Minibinder variants against a stress-response A/B barrel domain-containing protein

The target is a stress-response A/B barrel domain-containing protein from Hypocreales.

Target sequence: MLTTPPRTCFEHHSIDSRPDHRYSNQQTKKMAPVTHIVLFEFKPEVTKTQRDELSAEMLGLKDKCIHSKTQKPYILRSSGGTDNSIEGLQHGITHAFVVEFASVEDRQYYVKEDPAHIAFVNKLFPFLAKPYIIDFTPGEFN

Starting binder sequence: VTRAEMYRTLSELIMRYTEKMKEAKLSSDAHFRILMRASREFDEAKARGEFEELTLEELREVLDEMFREEKRKELAKKRAQ

The two are predicted to dock like this:
Amino acid sequence: MLTTPPRTCFEHHSIDSRPDHRYSNQQTKKMAPVTHIVLFEFKPEVTKTQRDELSAEMLGLKDKCIHSKTQKPYILRSSGGTDNSIEGLQHGITHAFVVEFASVEDRQYYVKEDPAHIAFVNKLFPFLAKPYIIDFTPGEFN
Amino acid sequence: VTRAEMYRTLSELIMRYTEKMKEAKLSSDAHFRILMRASREFDEAKARGEFEELTLEELREVLDEMFREEKRKELAKKRAQ
Repeated sequence: MLTTPPRTCFEHHSIDSRPDHRYSNQQTKKMAPVTHIVLFEFKPEVTKTQRDELSAEMLGLKDKCIHSKTQKPYILRSSGGTDNSIEGLQHGITHAFVVEFASVEDRQYYVKEDPAHIAFVNKLFPFLAKPYIIDFTPGEFN
Repeated sequence: VTRAEMYRTLSELIMRYTEKMKEAKLSSDAHFRILMRASREFDEAKARGEFEELTLEELREVLDEMFREEKRKELAKKRAQ
């Protein structure tokens, strides 16, 4: 009785399924948490009431920023305040905000695409002397 | 009209009136009043469930009137000097 032909090894015809190292690294970087720090001072003509209202709106972005893909808020934490340091090393900076994201992708969406964030930035810019921004992944020193 | 489209419309109006007020050399206070009014009208329309009925034309009309009013205030200030 003829049975199935011998099992010839022909995995050579199979598509190599080994992960692409470059692709895996891109996915890992996109999932890395990001801390986003915004420092600024207001122009001298901006009143305290106006500064306080804009600061409250900055903090309110946590509730307004919705990711288009999930339809959910994606800012993990947001905080801020006026400088109360004692060293005298603030170099004119008066306001600081810290915004935390779960991933690089969420930070990219916030900066480049989020329409609530973009509308707020466009409103804020005319009142700033200049902003300073620094982002980092916690524990990563390159 | 989507939520994203409405925010992009708001952003466009903010940028347009920022430039108009800069060209007219209006004060920082005038600038703040106009832009905060735009934000308030947008938020109130959303809270009333009228978000999809809020139109570029309605918001533009409000901002145009405020811009003309701020220009009149500035002219009156100069004449009183």

All structures and binding outcomes here are computed predictions, not laboratory measurements.

The first candidate, Ala4Ile in binder helix 1, ranks lower than the starting design. Alanine only grazes target Pro115, whereas isoleucine packs against it and reaches target Ile66 and Ser68. The added contacts do not explain the loss, and the starting design remains the current lead.

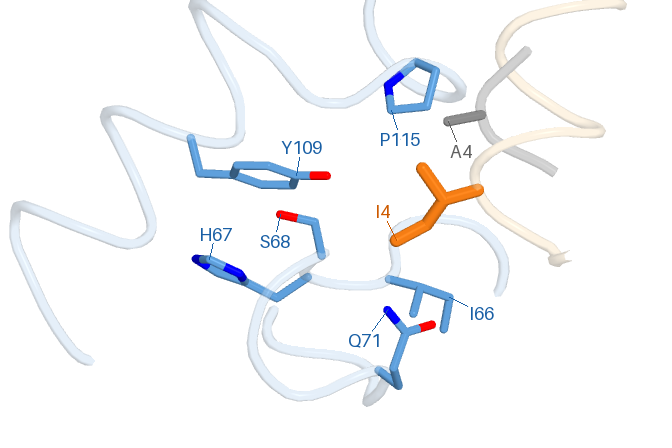
Ala4Ile, with the old side chain in gray, the new one in orange and target residues, including Ile66, Ser68 and Pro115, in blue. These views use one predicted model apiece and draw its polar contacts as dashes; the description keeps to bonds found in a majority of the models.

Ser11Phe, also in helix 1, is strongly disfavored by the calculation. Serine rests against target Ala119 and hydrogen-bonds to Asn122, but with phenylalanine the binder cannot be placed reliably. The ring has no hydroxyl and is probably too large for this close approach.

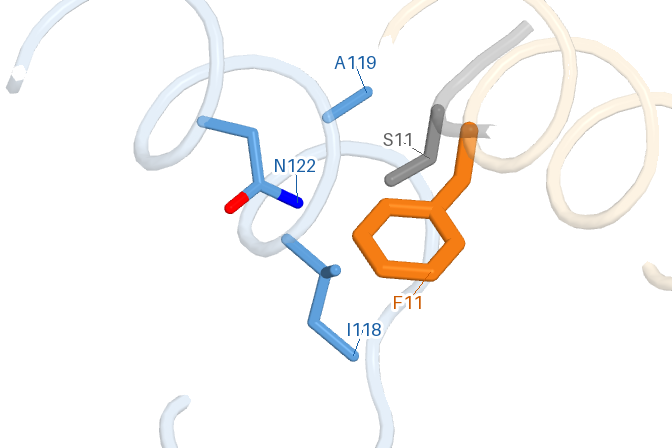
Ser11Phe beside target Ile118, Ala119 and Asn122.

Asp29His + Phe32Tyr + Leu35Gln, all in helix 2, comes out far behind in the prediction. In the current lead, Asp29 hydrogen-bonds to target Gln50, Phe32 lies against target Gln50, Glu53, Leu54 and Phe127, and Leu35 meets target Lys123. The candidate has no dependable binding mode. Added polarity in a hydrophobic patch may contribute, although no mutation is isolated.

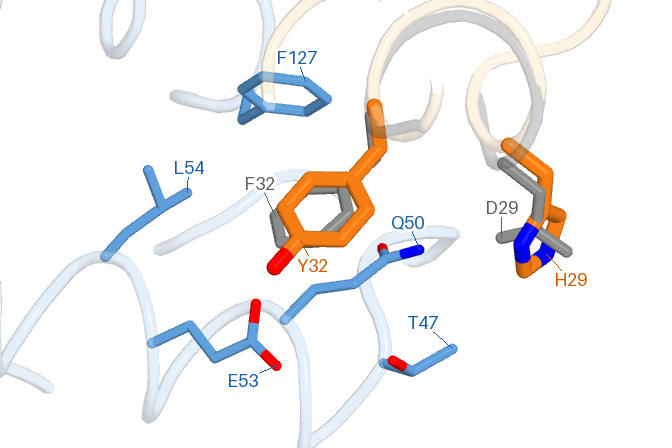
Phe32Tyr and Asp29His, overlaid on the earlier pose, near target Gln50, Glu53, Leu54 and Phe127.

Met15His, in helix 1, is predicted to destabilize the complex. Methionine lies along target Asn122, while histidine keeps no lasting contact, perhaps because its shorter, stiffer side chain cannot follow the same path.

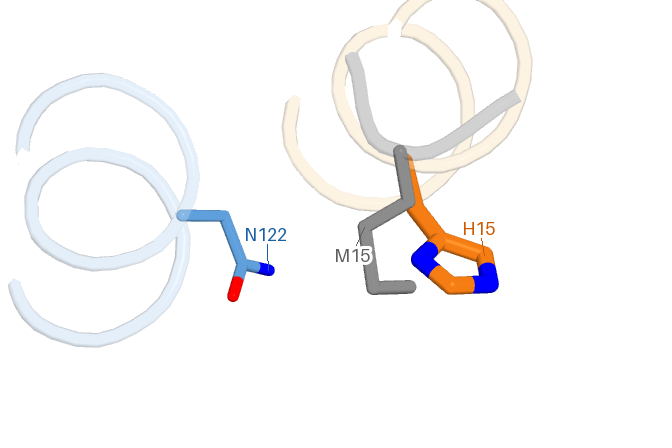
Met15His beside target Asn122.

Met15Gln ranks about level with the current lead and is not kept. Glutamine preserves the contact with target Asn122, suggesting that reach and flexibility matter more here than hydrophobicity.

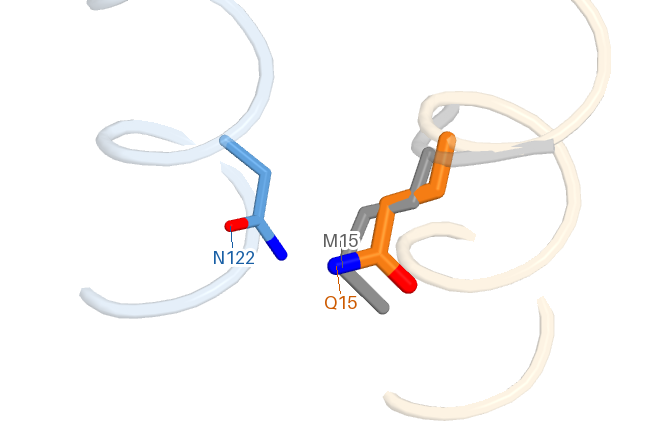
Met15Gln beside target Asn122.

His31Leu, in helix 2, is predicted to stabilize the complex, and this candidate becomes the current lead. Both side chains contact target Phe127, so the likely difference is that nonpolar leucine suits the phenyl ring better than polar histidine does. In this design binder Leu35 also reaches that ring, and binder Ser11 hydrogen-bonds to the backbone of target Ala119.

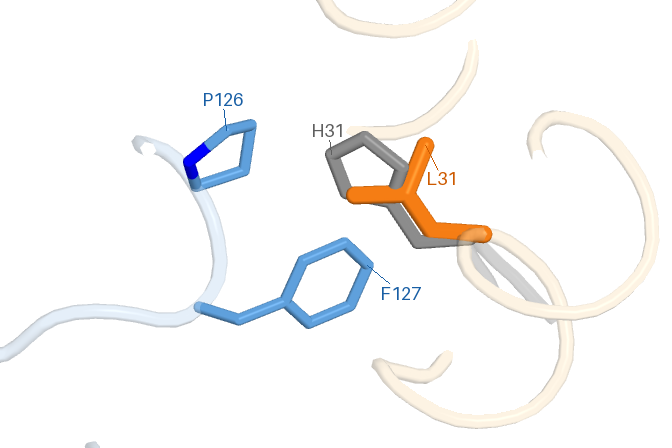
His31Leu beside target Pro126 and Phe127.

Arg3Tyr + Ile14Glu + Leu35Gln, spanning both helices, ranks far lower, with no reliable placement on the target. In the current lead, Arg3 hydrogen-bonds to the backbone of target Lys64 and touches Ile66, Ile14 rests on target Asn122 and Lys123, and Leu35 bridges target Lys123 and Phe127. Glutamate and glutamine may be poor partners for the hydrocarbon stem of that lysine, but losing the arginine could also matter.

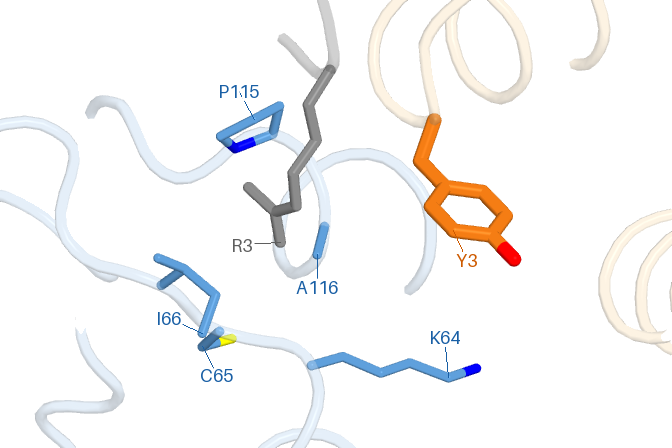
Arg3Tyr, overlaid on the earlier pose, near target Lys64, Ile66 and Pro115.

Tyr17Gln, in helix 1, is heavily disfavored by the calculation. Tyrosine has no persistent target contact, yet replacing it leaves the binder's position uncertain. The contacts do not explain this, and an effect on the binder's own fold is one possibility.

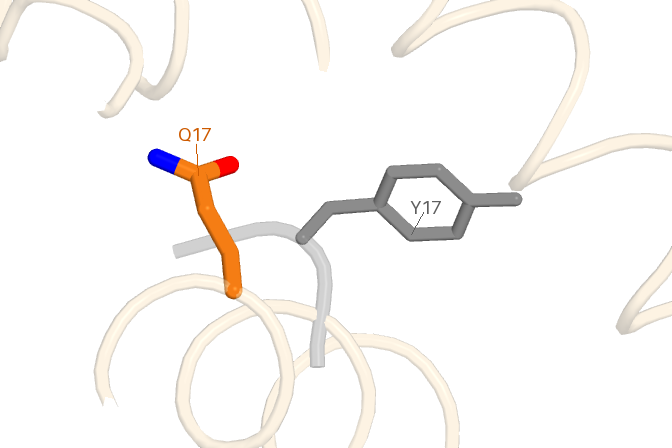
Tyr17Gln, overlaid on the earlier pose, with no target residue close enough to draw.

With Leu35Ala in helix 2, the design comes out far behind in the prediction. Alanine still touches target Lys123 but no longer reaches Phe127. Binder Ser11 also loses its bond to target Ala119, and binder Ile14 its contact with target Asn122, so leucine's bulk appears to help seat both helices.

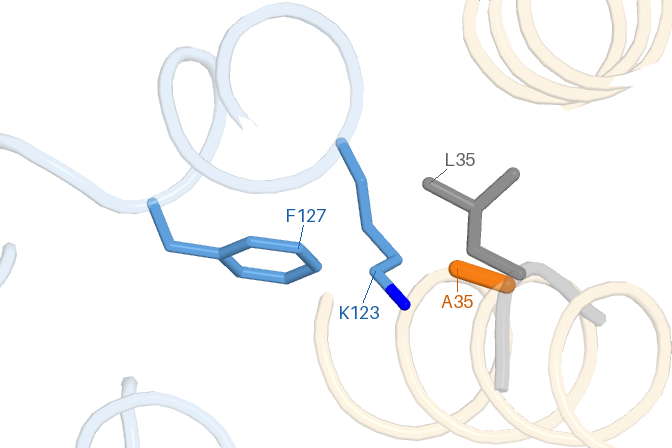
Leu35Ala beside target Lys123 and Phe127.

Ser11Ala + Arg16Glu + Ser28Leu ranks far lower and yields no trustworthy pose. In helix 1, alanine removes the hydroxyl that bonds to target Ala119, while Arg16 has no steady target partner to lose. In helix 2, leucine replaces a serine that only brushes target Glu45, Val46, Gln50 and Phe127. The lost bond, the reversed charge or crowding could each contribute.

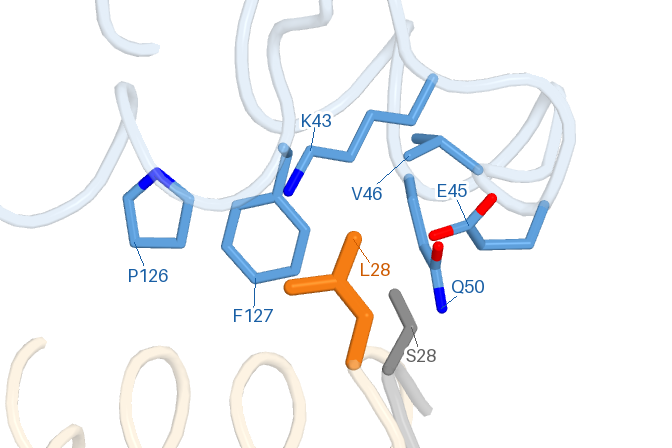
Ser28Leu, overlaid on the earlier pose, near target Glu45, Val46, Gln50 and Phe127.

Ser39Trp, in helix 2, is predicted to destabilize the complex. Serine hydrogen-bonds to target Lys123, whereas tryptophan spreads over target Glu57, Lys64, Ala119, Phe120 and Lys123 without that bond. Covering charged groups with a large ring plausibly costs more than the wider packing returns.

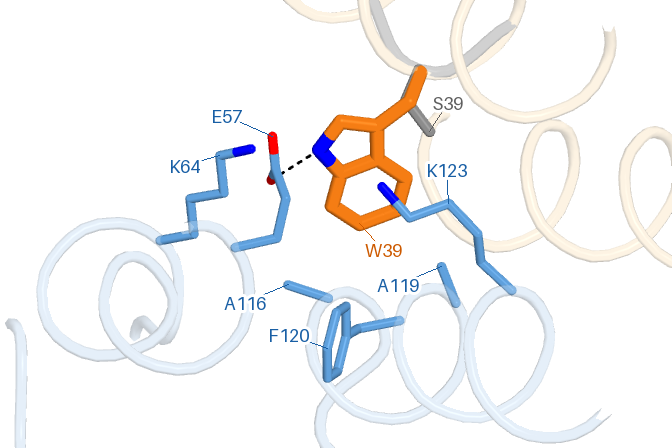
Ser39Trp among target Glu57, Lys64, Ala119, Phe120 and Lys123.

Tyr17Gln + Met21Ala + Glu52Ser comes out ahead in the prediction, and all three mutations pass into the current lead. Positions 17 and 21 lie in helix 1 and position 52 in a loop, and none holds a target contact before or after. Binder Leu10, however, now packs against target Ala119. Since Tyr17Gln alone is strongly disfavored, its effect depends on its companions. Positions 17 and 21 are a helical turn apart and may repack together, but the gain cannot be assigned to any one mutation.

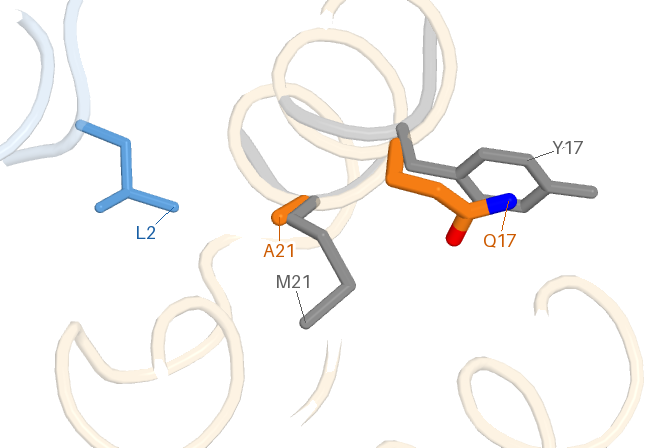
Met21Ala and Tyr17Gln, shown with target Leu2.

Lys22Phe + Phe32Val + Ser39Asp is predicted to destabilize the complex greatly, and no well-defined pose emerges. Lys22, in helix 1, makes no regular target contact. Valine is probably too small to replace the Phe32 ring against target Gln50, Glu53, Leu54 and Phe127. Aspartate replaces the serine bonded to target Lys123 and might be repelled by target Glu57. These effects cannot be separated.

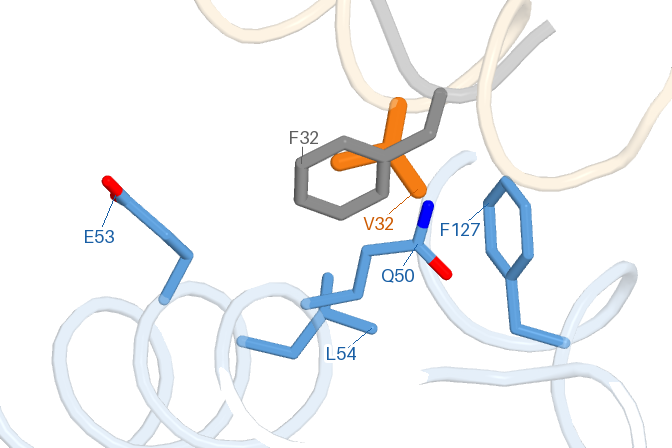
Phe32Val, overlaid on the earlier pose, near target Gln50, Glu53, Leu54 and Phe127.

Ala21Val, in helix 1, ranks far lower than the current lead. Neither residue steadily touches the target, yet the pose shifts, and binder Leu10, Thr18 and Leu35 lose their contacts with target Ala119, Pro126 and Phe127, respectively. Branched valine is bulkier and less suited to a helix than alanine, so it may alter how the binder's helices fit together.

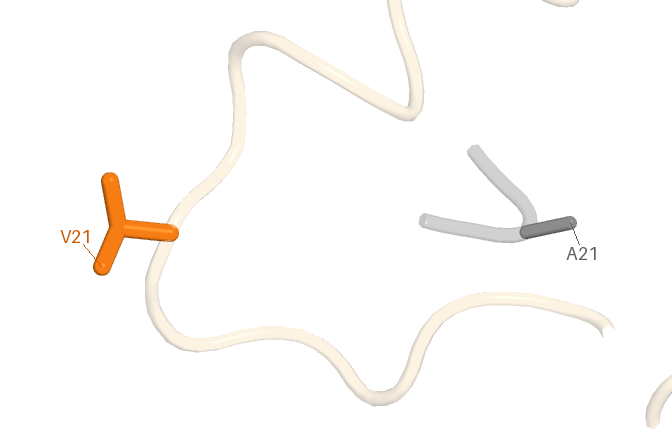
Ala21Val, with the old binder overlaid on the new pose and no target residue close enough to draw.

Tyr7Ala, in helix 1, is strongly disfavored by the calculation. Tyrosine covers target Pro115 and Ala116, while alanine retains only Pro115. Aromatic rings pack well against proline, and a methyl group probably replaces little of that surface.

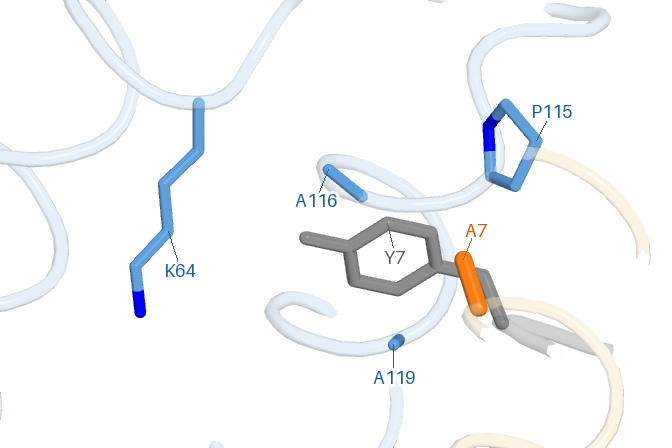
Tyr7Ala near target Lys64, Pro115, Ala116 and Ala119.

Lys46Met, in helix 2, ranks higher and joins the current lead. Neither side chain maintains a target contact, so the interface offers no direct explanation. Methionine may pack better within the binder, or removing the charge may help.

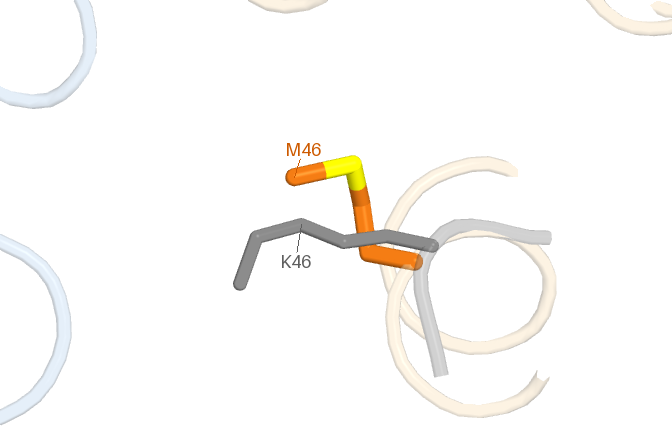
Lys46Met, with no target residue close enough to draw.

Leu10Phe + Met15Thr + Leu35Tyr comes out far behind in the prediction. In helix 1, phenylalanine loses leucine's contact with target Ala119, and the short threonine only skims target Asn122. In helix 2, tyrosine still meets target Lys123 and Phe127. Binder Ser11 switches its hydrogen bond from the backbone of target Ala119 to Asn122. The larger rings may displace helix 1, though no single cause is established.

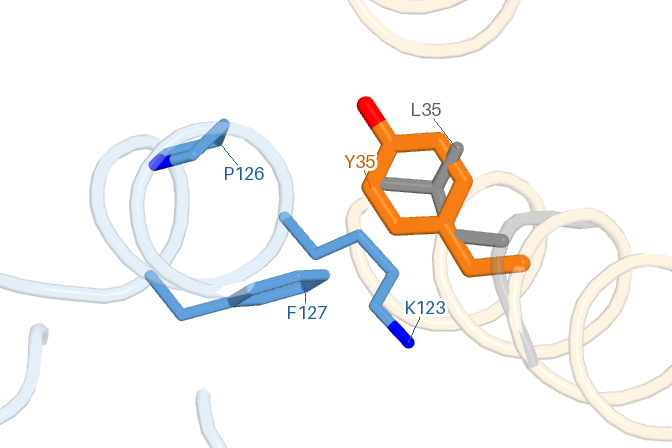
Leu35Tyr beside target Lys123, Pro126 and Phe127.

Glu44Arg, in helix 2, leaves the ranking essentially unchanged and is not carried forward. Neither residue engages the target steadily, which may be why the charge reversal is tolerated.

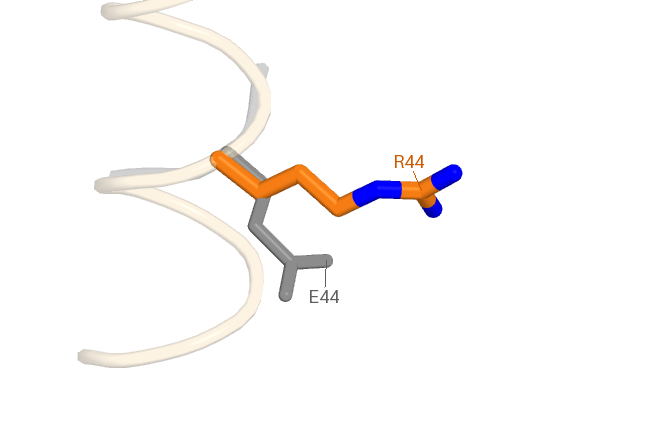
Glu44Arg, with no target residue close enough to draw.

The best design overall carries Tyr17Gln + Met21Ala + His31Leu + Lys46Met + Glu52Ser. It ranks far higher than the starting design, and its interface is predicted with confidence.

Final binder sequence: VTRAEMYRTLSELIMRQTEKAKEAKLSSDALFRILMRASREFDEAMARGEFSELTLEELREVLDEMFREEKRKELAKKRAQ

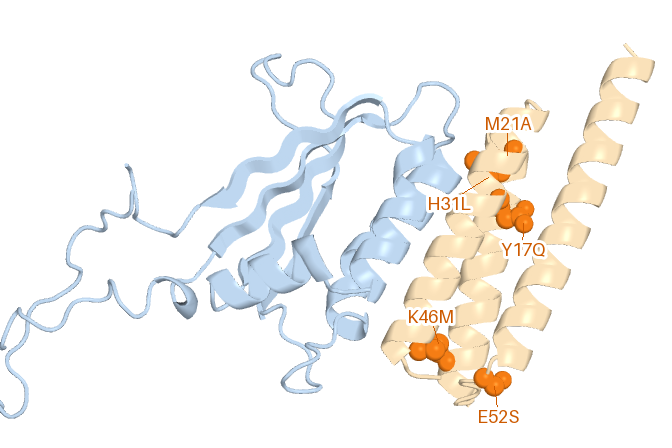
The final complex, with the target in pale blue, the binder in pale orange and the side chains that differ from the start as orange spheres.

Against this target, the predictions favor a binder that surrounds target Phe127 with nonpolar side chains from helix 2: leucine at 31, phenylalanine at 32 and leucine at 35. Single mutations support both leucines, whereas Phe32 is changed only in combinations. Binder Met36 extends the packing to target Glu57 and Lys123. Polar contacts flank the patch, with hydrogen bonds from Asp29 to target Gln50 and from the small Ser39 to target Lys123, and a salt bridge from Asp43 to target Lys64. Met36 and Asp43 are never varied.

On helix 1, the predictions favor an aromatic ring at 7 over target Pro115 and Ala116, a small hydrogen-bond donor at 11 beside target Ala119, and a long, flexible methionine or glutamine at 15 along target Asn122. Binder Arg3 bonds to the backbone of target Lys64, while Leu10, Ile14 and Thr18 follow the target helix from Ala119 to Pro126. Away from the interface, methionine is favored at 46, as is alanine at 21 alongside Gln17 and Ser52.

The changes to avoid are large rings at binder positions 11 and 39, truncation to alanine at 7 or 35, isoleucine at 4, histidine at 15, valine at 21 and Tyr17Gln on its own. Polar replacements at 14, 32 and 35 are also suspect, although they appear only in combinations. Touching more of the target does not by itself improve predicted binding, and positions that make no contact can still change it greatly.